# Nanobody design against a Prevotellaceae RelE/ParE family toxin

The target was a type II toxin-antitoxin system RelE/ParE family toxin from Prevotellaceae.

Target sequence: MELRWLPFASEQLRADMQYVVDNFGEITAKKSLRRILDKVNELRKNPDIGIWDKKFSSDGIKVRHLNIGPNMVFYLIDRYEVVVIAVMHCKQSSYVINRAIRYALKNFFES

Starting nanobody, numbered sequentially along the chain: DVQLQASGGGSVQAGGSLRLSCVASQNLDDFSILGWYRQVPGSQRERVALIYRTYKDYAGSVEGRFTISRDNAKNSIYLQMNNLKPEDSAVYYCRARDRHIYWGQGTQVTVSS

Modelled complex:
Amino acid sequence: MELRWLPFASEQLRADMQYVVDNFGEITAKKSLRRILDKVNELRKNPDIGIWDKKFSSDGIKVRHLNIGPNMVFYLIDRYEVVVIAVMHCKQSSYVINRAIRYALKNFFES
Amino acid sequence: DVQLQASGGGSVQAGGSLRLSCVASQNLDDFSILGWYRQVPGSQRERVALIYRTYKDYAGSVEGRFTISRDNAKNSIYLQMNNLKPEDSAVYYCRARDRHIYWGQGTQVTVSS
């Protein structure tokens, strides 16, 4: 399957990696980024490995996420591609995560 | 090659109704996102309605007045437009997405007061 990153998700990843640079240094940030990108790339061959998110899945929309260290990478499986819609931190509240995912779904529909 | 052919535009008085049709050259299940956009001269195209599987969404300015639907047997998507207002006057375009974005040629809707 093809892999596509929505701009919102790419910016979230950039911001998360900048936080890691600022607090833990560039070497740690590069290792973290590589680990995230490698794991997300596995979705091209094995798109079903993520945890199914029932609460965001409705009307034929199926949302899944990967846990990669402290990062949650949310994606959906479309007919031809895996689409990464959001990158969240595991310490964010359920309220913040829910709002971000609904915003990310809107971005997908408008892409 | 994907082709989308929009039709059903025309002139109508405010409060009237029109139904737009868009015929795809292939099965609608080959696409992920289907929708209608509109454009007035000098402005960017704006989303009017979309459908993804069973999910439907509408621009706030048309919600409650417009309905998007599909008929897979006819490879067609529709926009039922009720209670039309002069501000609904525009060229309406159907749009389909798979890995690529495809546009119809557009159909003019003119609503007179």

All structures here were computed, and the binding outcomes are predictions drawn from them rather than measurements.

## 1. R99F

In the starting design, the first parent, CDR3 residue R99 rested against the target's Y80. The mutant with phenylalanine there ranked far lower. It could not be placed on the target with confidence. A ring might seem a natural partner for tyrosine, but the site may have needed arginine's flexibility or its charge, given the acidic target residues E2 and E81 nearby.

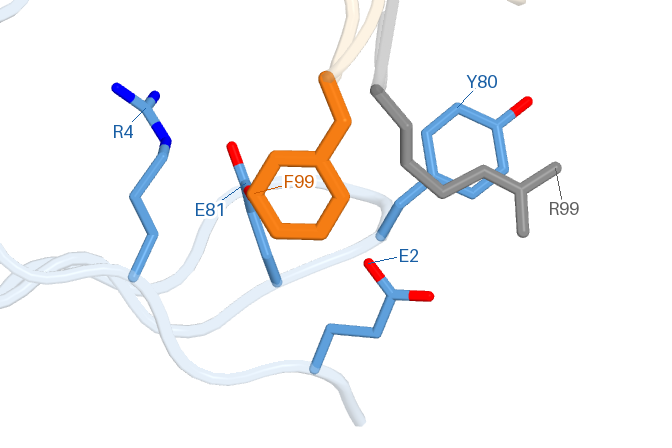
R99F overlaid on the parent's pose near target E2, R4, Y80 and E81, with the old side chain gray, the new one orange and target residues blue. These views use one predicted model apiece and draw its polar contacts as dashes; the text goes by what most predictions agree on, which may be fewer bonds.

## 2. D30Y

D30, in CDR1, formed a salt bridge with the target's R79 and a backbone hydrogen bond with its Y80. Changing it to tyrosine left predicted affinity about the same, and the parent was kept. Y30 made a backbone hydrogen bond to R79 instead. The salt bridge apparently contributed little, or the new contact made up for it.

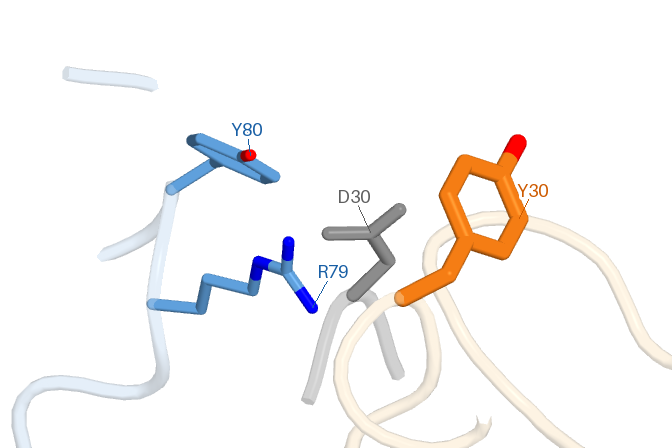
D30Y with target R79 and Y80.

## 3. R53N

CDR2 residue R53 lay against the target's G60, hydrogen-bonded to its backbone and formed a salt bridge with target D78. With asparagine in its place, predicted affinity rose, and this mutant became the parent.

N53 kept the G60 interactions but not the salt bridge, and the binder's D30 also lost its salt bridge to target R79. In exchange, new backbone hydrogen bonds linked binder F31 to target R79, and binder D98 and R99 to target Y80. The shorter, neutral side chain probably let CDR1 and CDR3 settle better against this target loop.

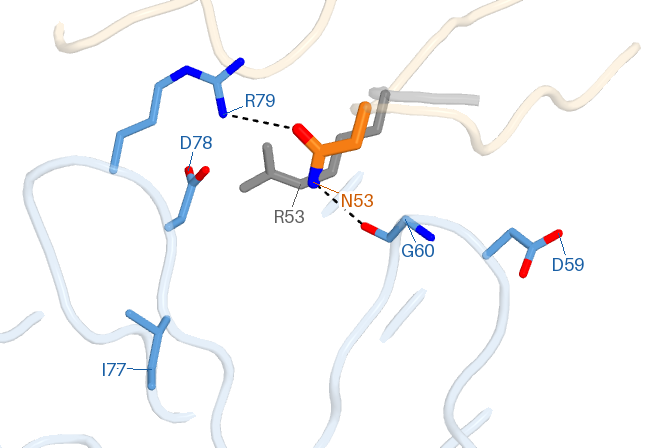
R53N with target D59, G60, D78 and R79.

## 4. D30N

The binder's D30, which now only grazed target R79, was changed to its neutral counterpart, asparagine. The mutant ranked level with the parent and was not carried forward. N30 brushed target Y80, and with so little contact either way, the charge seemed to matter little.

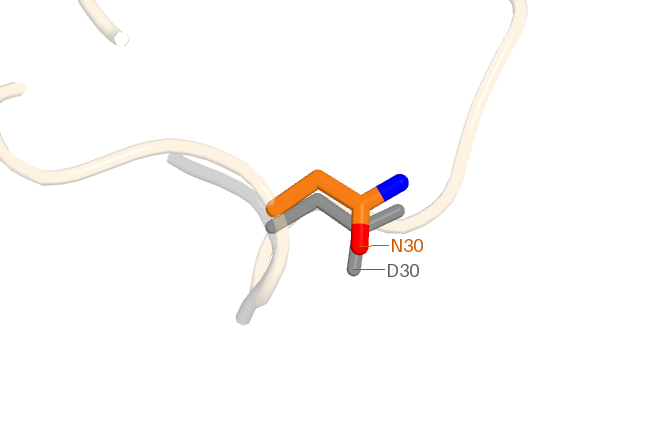
D30N, with no target residue close enough to be drawn.

## 5. S32Y

In this parent, CDR1 residue S32 made only light contact with the target's D78 and R79. Substituting tyrosine put the mutant far behind in the prediction. No reliable binding pose emerged. Light contact evidently did not imply spare room, and the large ring probably could not fit between CDR1 and the target.

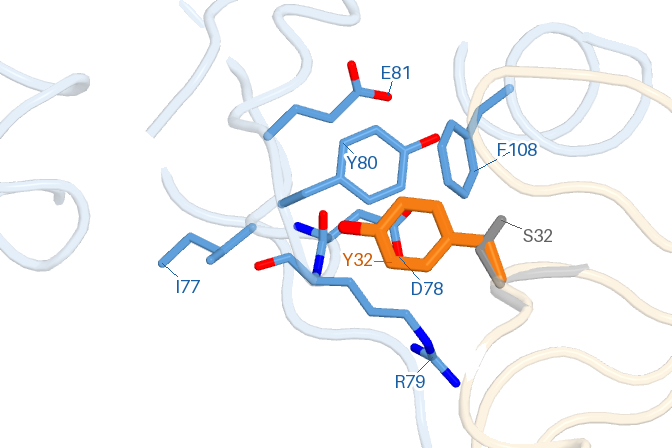
S32Y overlaid on the parent's pose near target D78, R79, Y80 and F108.

## 6. Y52N

CDR2 residue Y52 packed against the target's G60, I61, D78, F108 and F109, and hydrogen-bonded to D78. Predicted affinity fell sharply when it became asparagine. The model gave no dependable complex. Asparagine can form hydrogen bonds, but it was probably too short and polar to cover the hydrophobic patch while reaching D78.

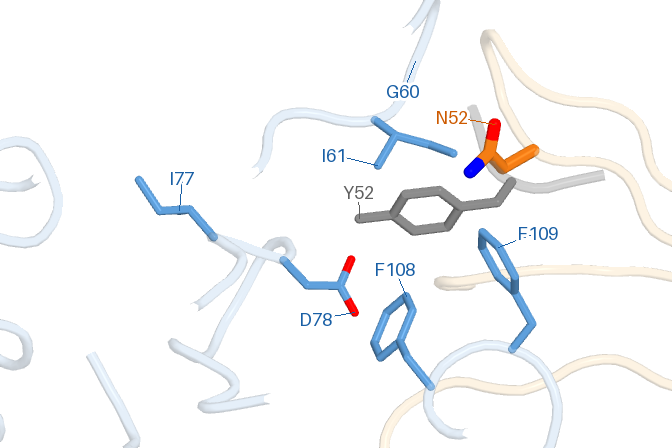
Y52N overlaid on the parent's pose near target I61, D78, F108 and F109.

## 7. F31V

F31, in CDR1, engaged the target's R79 through a backbone hydrogen bond. The valine mutant came out ahead in the prediction and replaced the parent, carrying F31V/R53N forward.

V31 kept that bond, which did not require a ring, while the binder's R97 lost a hydrogen bond to the backbone of target S111. These contacts did not explain the gain. A smaller, branched side chain may simply have suited the shape of CDR1 better.

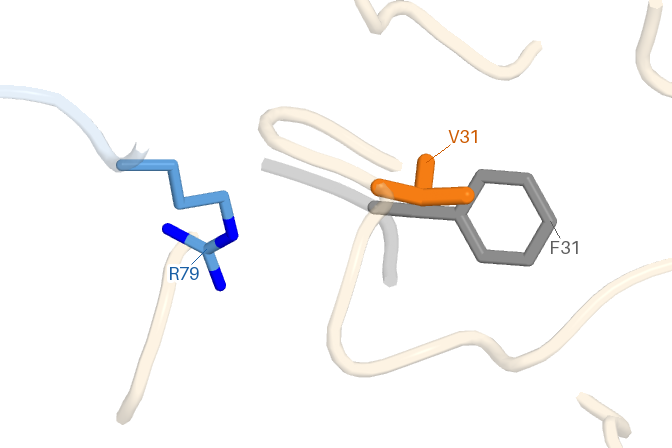
F31V with target R79.

## 8. N53Q

The binder's N53 sat against target G60 and hydrogen-bonded to both the G60 backbone and target R79. Lengthening it to glutamine caused a large decrease in predicted affinity.

Q53 scarcely reached G60 and made neither hydrogen bond. The backbone hydrogen bonds from binder V31 to target R79 and from binder R95 to target E110 also disappeared. One extra methylene probably put the amide out of register. Length alone was an unlikely explanation, since the still longer arginine had kept its hold on G60.

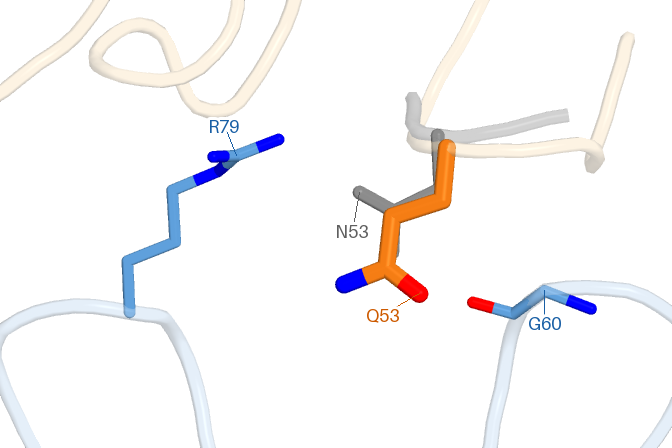
N53Q with target G60 and R79.

## 9. D30N

D30N was tried again, now on the F31V/R53N parent, where binder D30 still just skimmed target R79. Predicted affinity was essentially unchanged, so the parent stayed. N30 touched R79 just as lightly, consistent with a position at the rim of the interface.

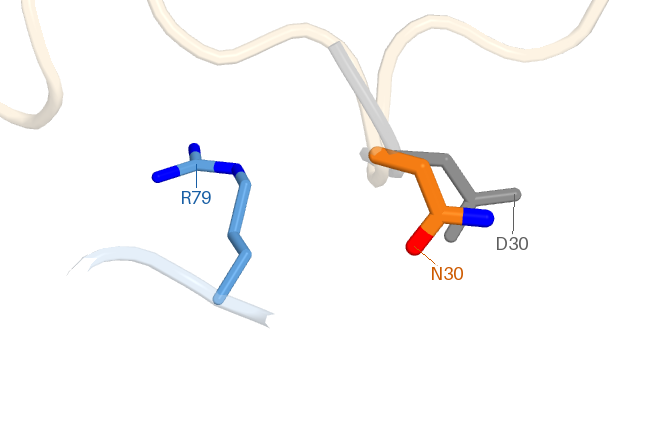
D30N with target R79.

## 10. Y52R

Arginine replaced the binder's Y52, which covered target I61, F108 and F109 and both packed against and hydrogen-bonded to target D78. This mutant ranked far below the parent. Its position on the target was uncertain. Arginine could in principle pair with D78, but a flexible, charged side chain was probably a poor substitute for a ring on the hydrophobic patch.

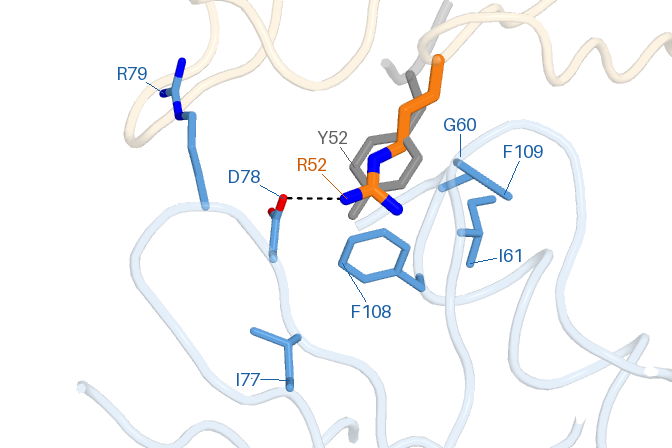
Y52R with target I61, D78, F108 and F109.

## 11. Y55E

Y55, another CDR2 tyrosine, lay against the target's I61 and F109. Glutamate at this position brought a steep fall in predicted affinity.

E55 still touched both residues, and it added contact with target G60 and a hydrogen bond to target S58. Elsewhere, binder R95 lost its hydrogen bond to the target's E110 backbone, and framework R70 moved away from the like-charged target R79. The added contacts probably could not offset the cost of replacing an aromatic ring with a carboxylate on a hydrophobic surface, close to the target's acidic D59.

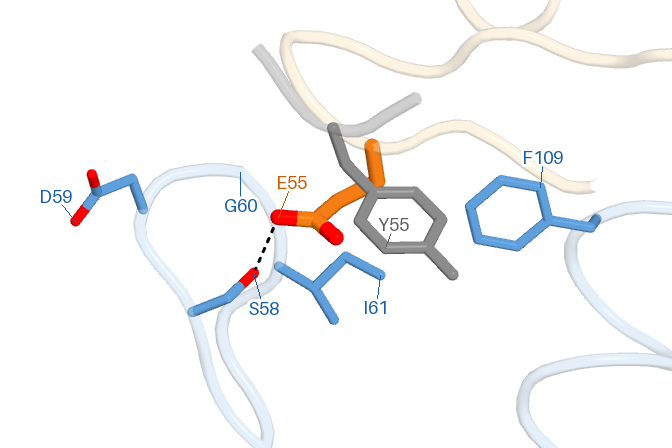
Y55E with target S58, D59, G60, I61 and F109.

## 12. D30N/D98K/I101V

This mutant combined one edit in CDR1 with two in CDR3. In the parent, D30 grazed target R79, D98 made a backbone hydrogen bond to target Y80, and I101 lightly touched target S111. Predicted affinity increased, and all three edits joined F31V/R53N in the new parent.

N30, K98 and V101 made the same contacts as the residues they replaced, so the contacts offered no explanation. The binder became more positive, which may have suited acidic target residues such as E2 and E81. D30N had made little difference alone, which hinted at the CDR3 edits or the combination, but no single edit could be credited.

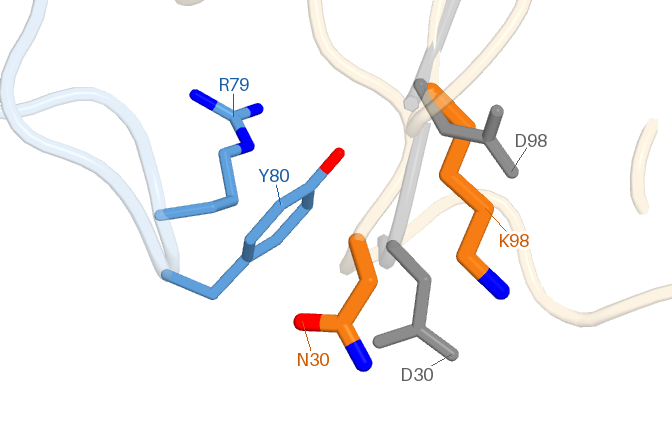
D30N and D98K with target R79 and Y80.

## 13. Y52F

Phenylalanine removed only the hydroxyl from binder Y52, which packed on target I61, D78, F108 and F109 and hydrogen-bonded to D78. The mutant came out far behind in the prediction.

F52 kept all the packing and also touched target G60, but the hydrogen bond to D78 was gone. So were the bonds from binder V31 and N53 to target R79. The ring alone therefore seemed insufficient, and the hydroxyl probably held the binder in register for the neighboring hydrogen bonds.

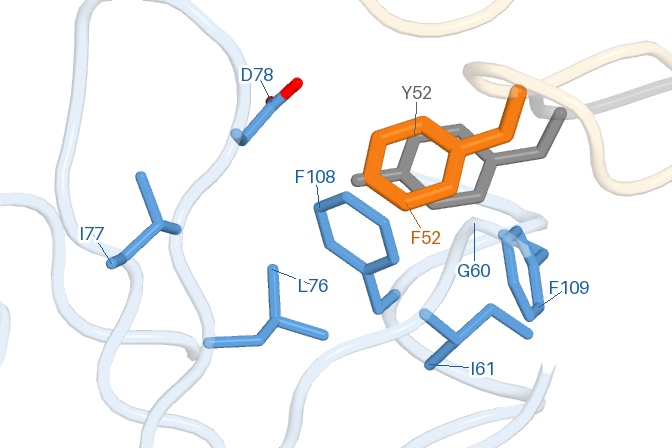
Y52F with target G60, I61, D78, F108 and F109.

## 14. Y52K

The binder's Y52, with its hydrogen bond to target D78 and its ring on target I61, F108 and F109, was changed to lysine. Predicted affinity decreased greatly. The mutant had no well-defined pose. As with arginine, a positive charge that might complement D78 apparently could not stand in for the ring and hydroxyl together.

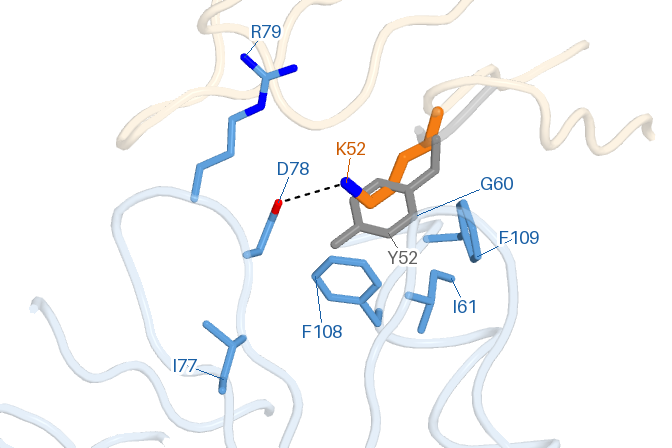
Y52K with target I61, D78, F108 and F109.

## 15. S32L

In the current parent, binder S32 hydrogen-bonded to the target's D78. A leucine there ranked much lower. The complex could not be modeled with confidence. Leucine had no way to make that bond and brought nonpolar bulk next to a carboxylate. Together with S32Y, this suggested a tight site suited to a small polar residue.

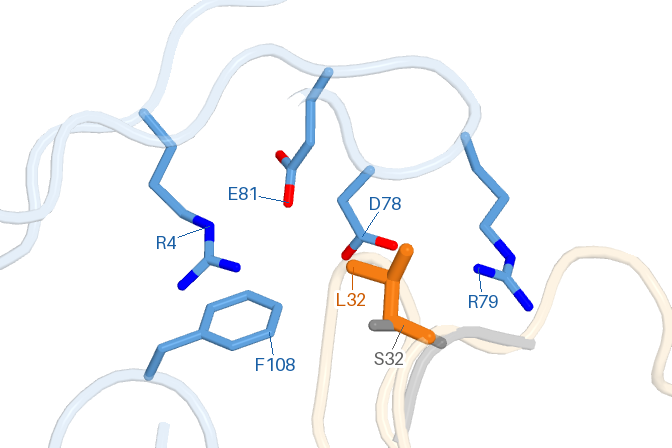
S32L overlaid on the parent's pose near target R4, D78, R79, E81 and F108.

## 16. Y52D

Aspartate took the place of binder Y52, whose side chain spanned target I61, F108, F109 and its hydrogen-bond partner D78. Predicted affinity fell by a wide margin. No convincing pose was found. The short side chain probably left the hydrophobic patch uncovered, and its negative charge may also have repelled D78.

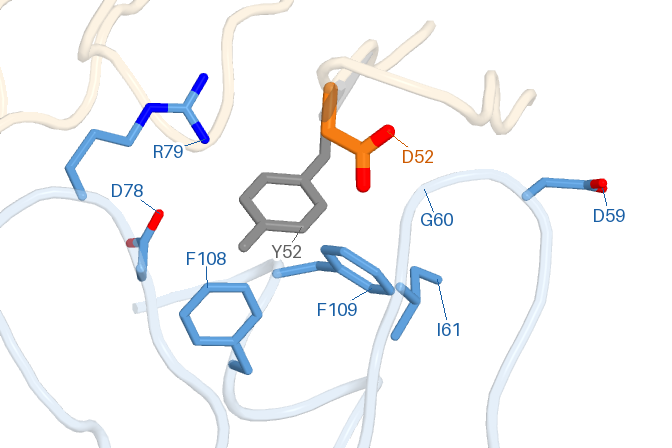
Y52D overlaid on the parent's pose near target I61, D78, F108 and F109.

## 17. S32T/Y52R/T54Q

These edits spanned CDR1 and CDR2. In the parent, S32 and Y52 both hydrogen-bonded to target D78, Y52 also packed on target I61, F108 and F109, and T54 hydrogen-bonded to the backbone of target D59 and G60. The mutant ranked far lower.

It lacked a trustworthy pose. Y52R had caused a large drop by itself on an earlier parent and may have been enough here, so the separate effects of S32T and T54Q remained unknown.

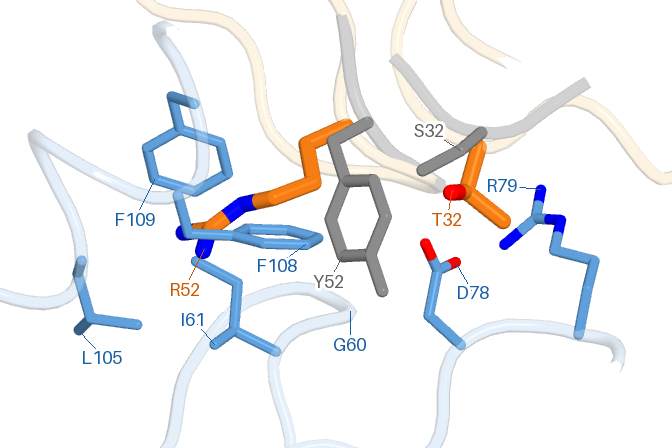
S32T and Y52R overlaid on the parent's pose near target I61, D78, R79, F108 and F109.

## The resulting design

The best design was mutant 12, carrying D30N/F31V/R53N/D98K/I101V. It ranked far higher than the starting nanobody, and its interface was predicted with confidence.

Final sequence: DVQLQASGGGSVQAGGSLRLSCVASQNLDNVSILGWYRQVPGSQRERVALIYNTYKDYAGSVEGRFTISRDNAKNSIYLQMNNLKPEDSAVYYCRARKRHVYWGQGTQVTVSS

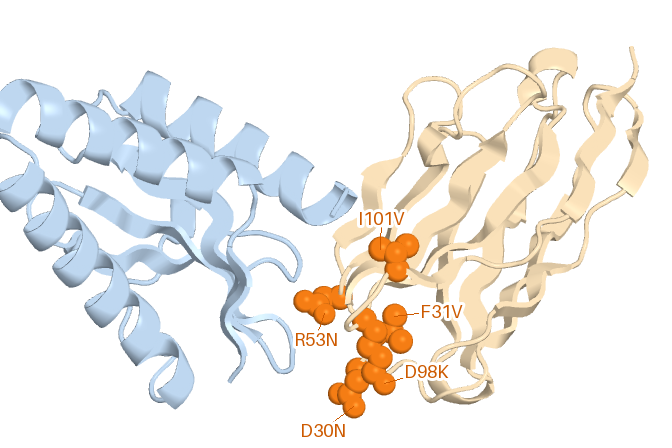
The whole final complex, with the target pale blue, the binder pale orange and side chains that differ from the start shown as orange spheres.

## What the predictions favored on this target

The predictions favored aromatic and hydrophobic cover for the target's I61, F108 and F109, supplied by binder Y52 and Y55 with the untested I33 and L50. Position 52 appeared to need tyrosine in particular, with a ring for that patch and a hydroxyl for target D78. Serine at binder position 32 gave D78 another small, neutral partner.

Along the target's D59–G60 and R79–Y80 loops, well-placed hydrogen bonds seemed to count for more than the starting salt bridges. Asparagine was the best residue tried at binder position 53, linking target G60 and R79, while binder T54 bonded to the D59–G60 backbone. Binder V31, K98 and R99 held R79 and Y80 through backbone hydrogen bonds, and valine was preferred to phenylalanine at 31. Arginine was favored at 99, where it also packed on Y80 and formed a salt bridge with target E2 in the final model. Binder R95 and R97, neither of them edited, met the target's E110–S111 end, and binder position 30 tolerated each residue tried.

The predictions argued against bulky side chains at binder position 32, any of the tested replacements for Y52, glutamine at 53, glutamate at 55 and phenylalanine at 99. Even conservative edits were predicted to be costly when they disturbed the hydrogen bonds around the target's G60, D78 and R79.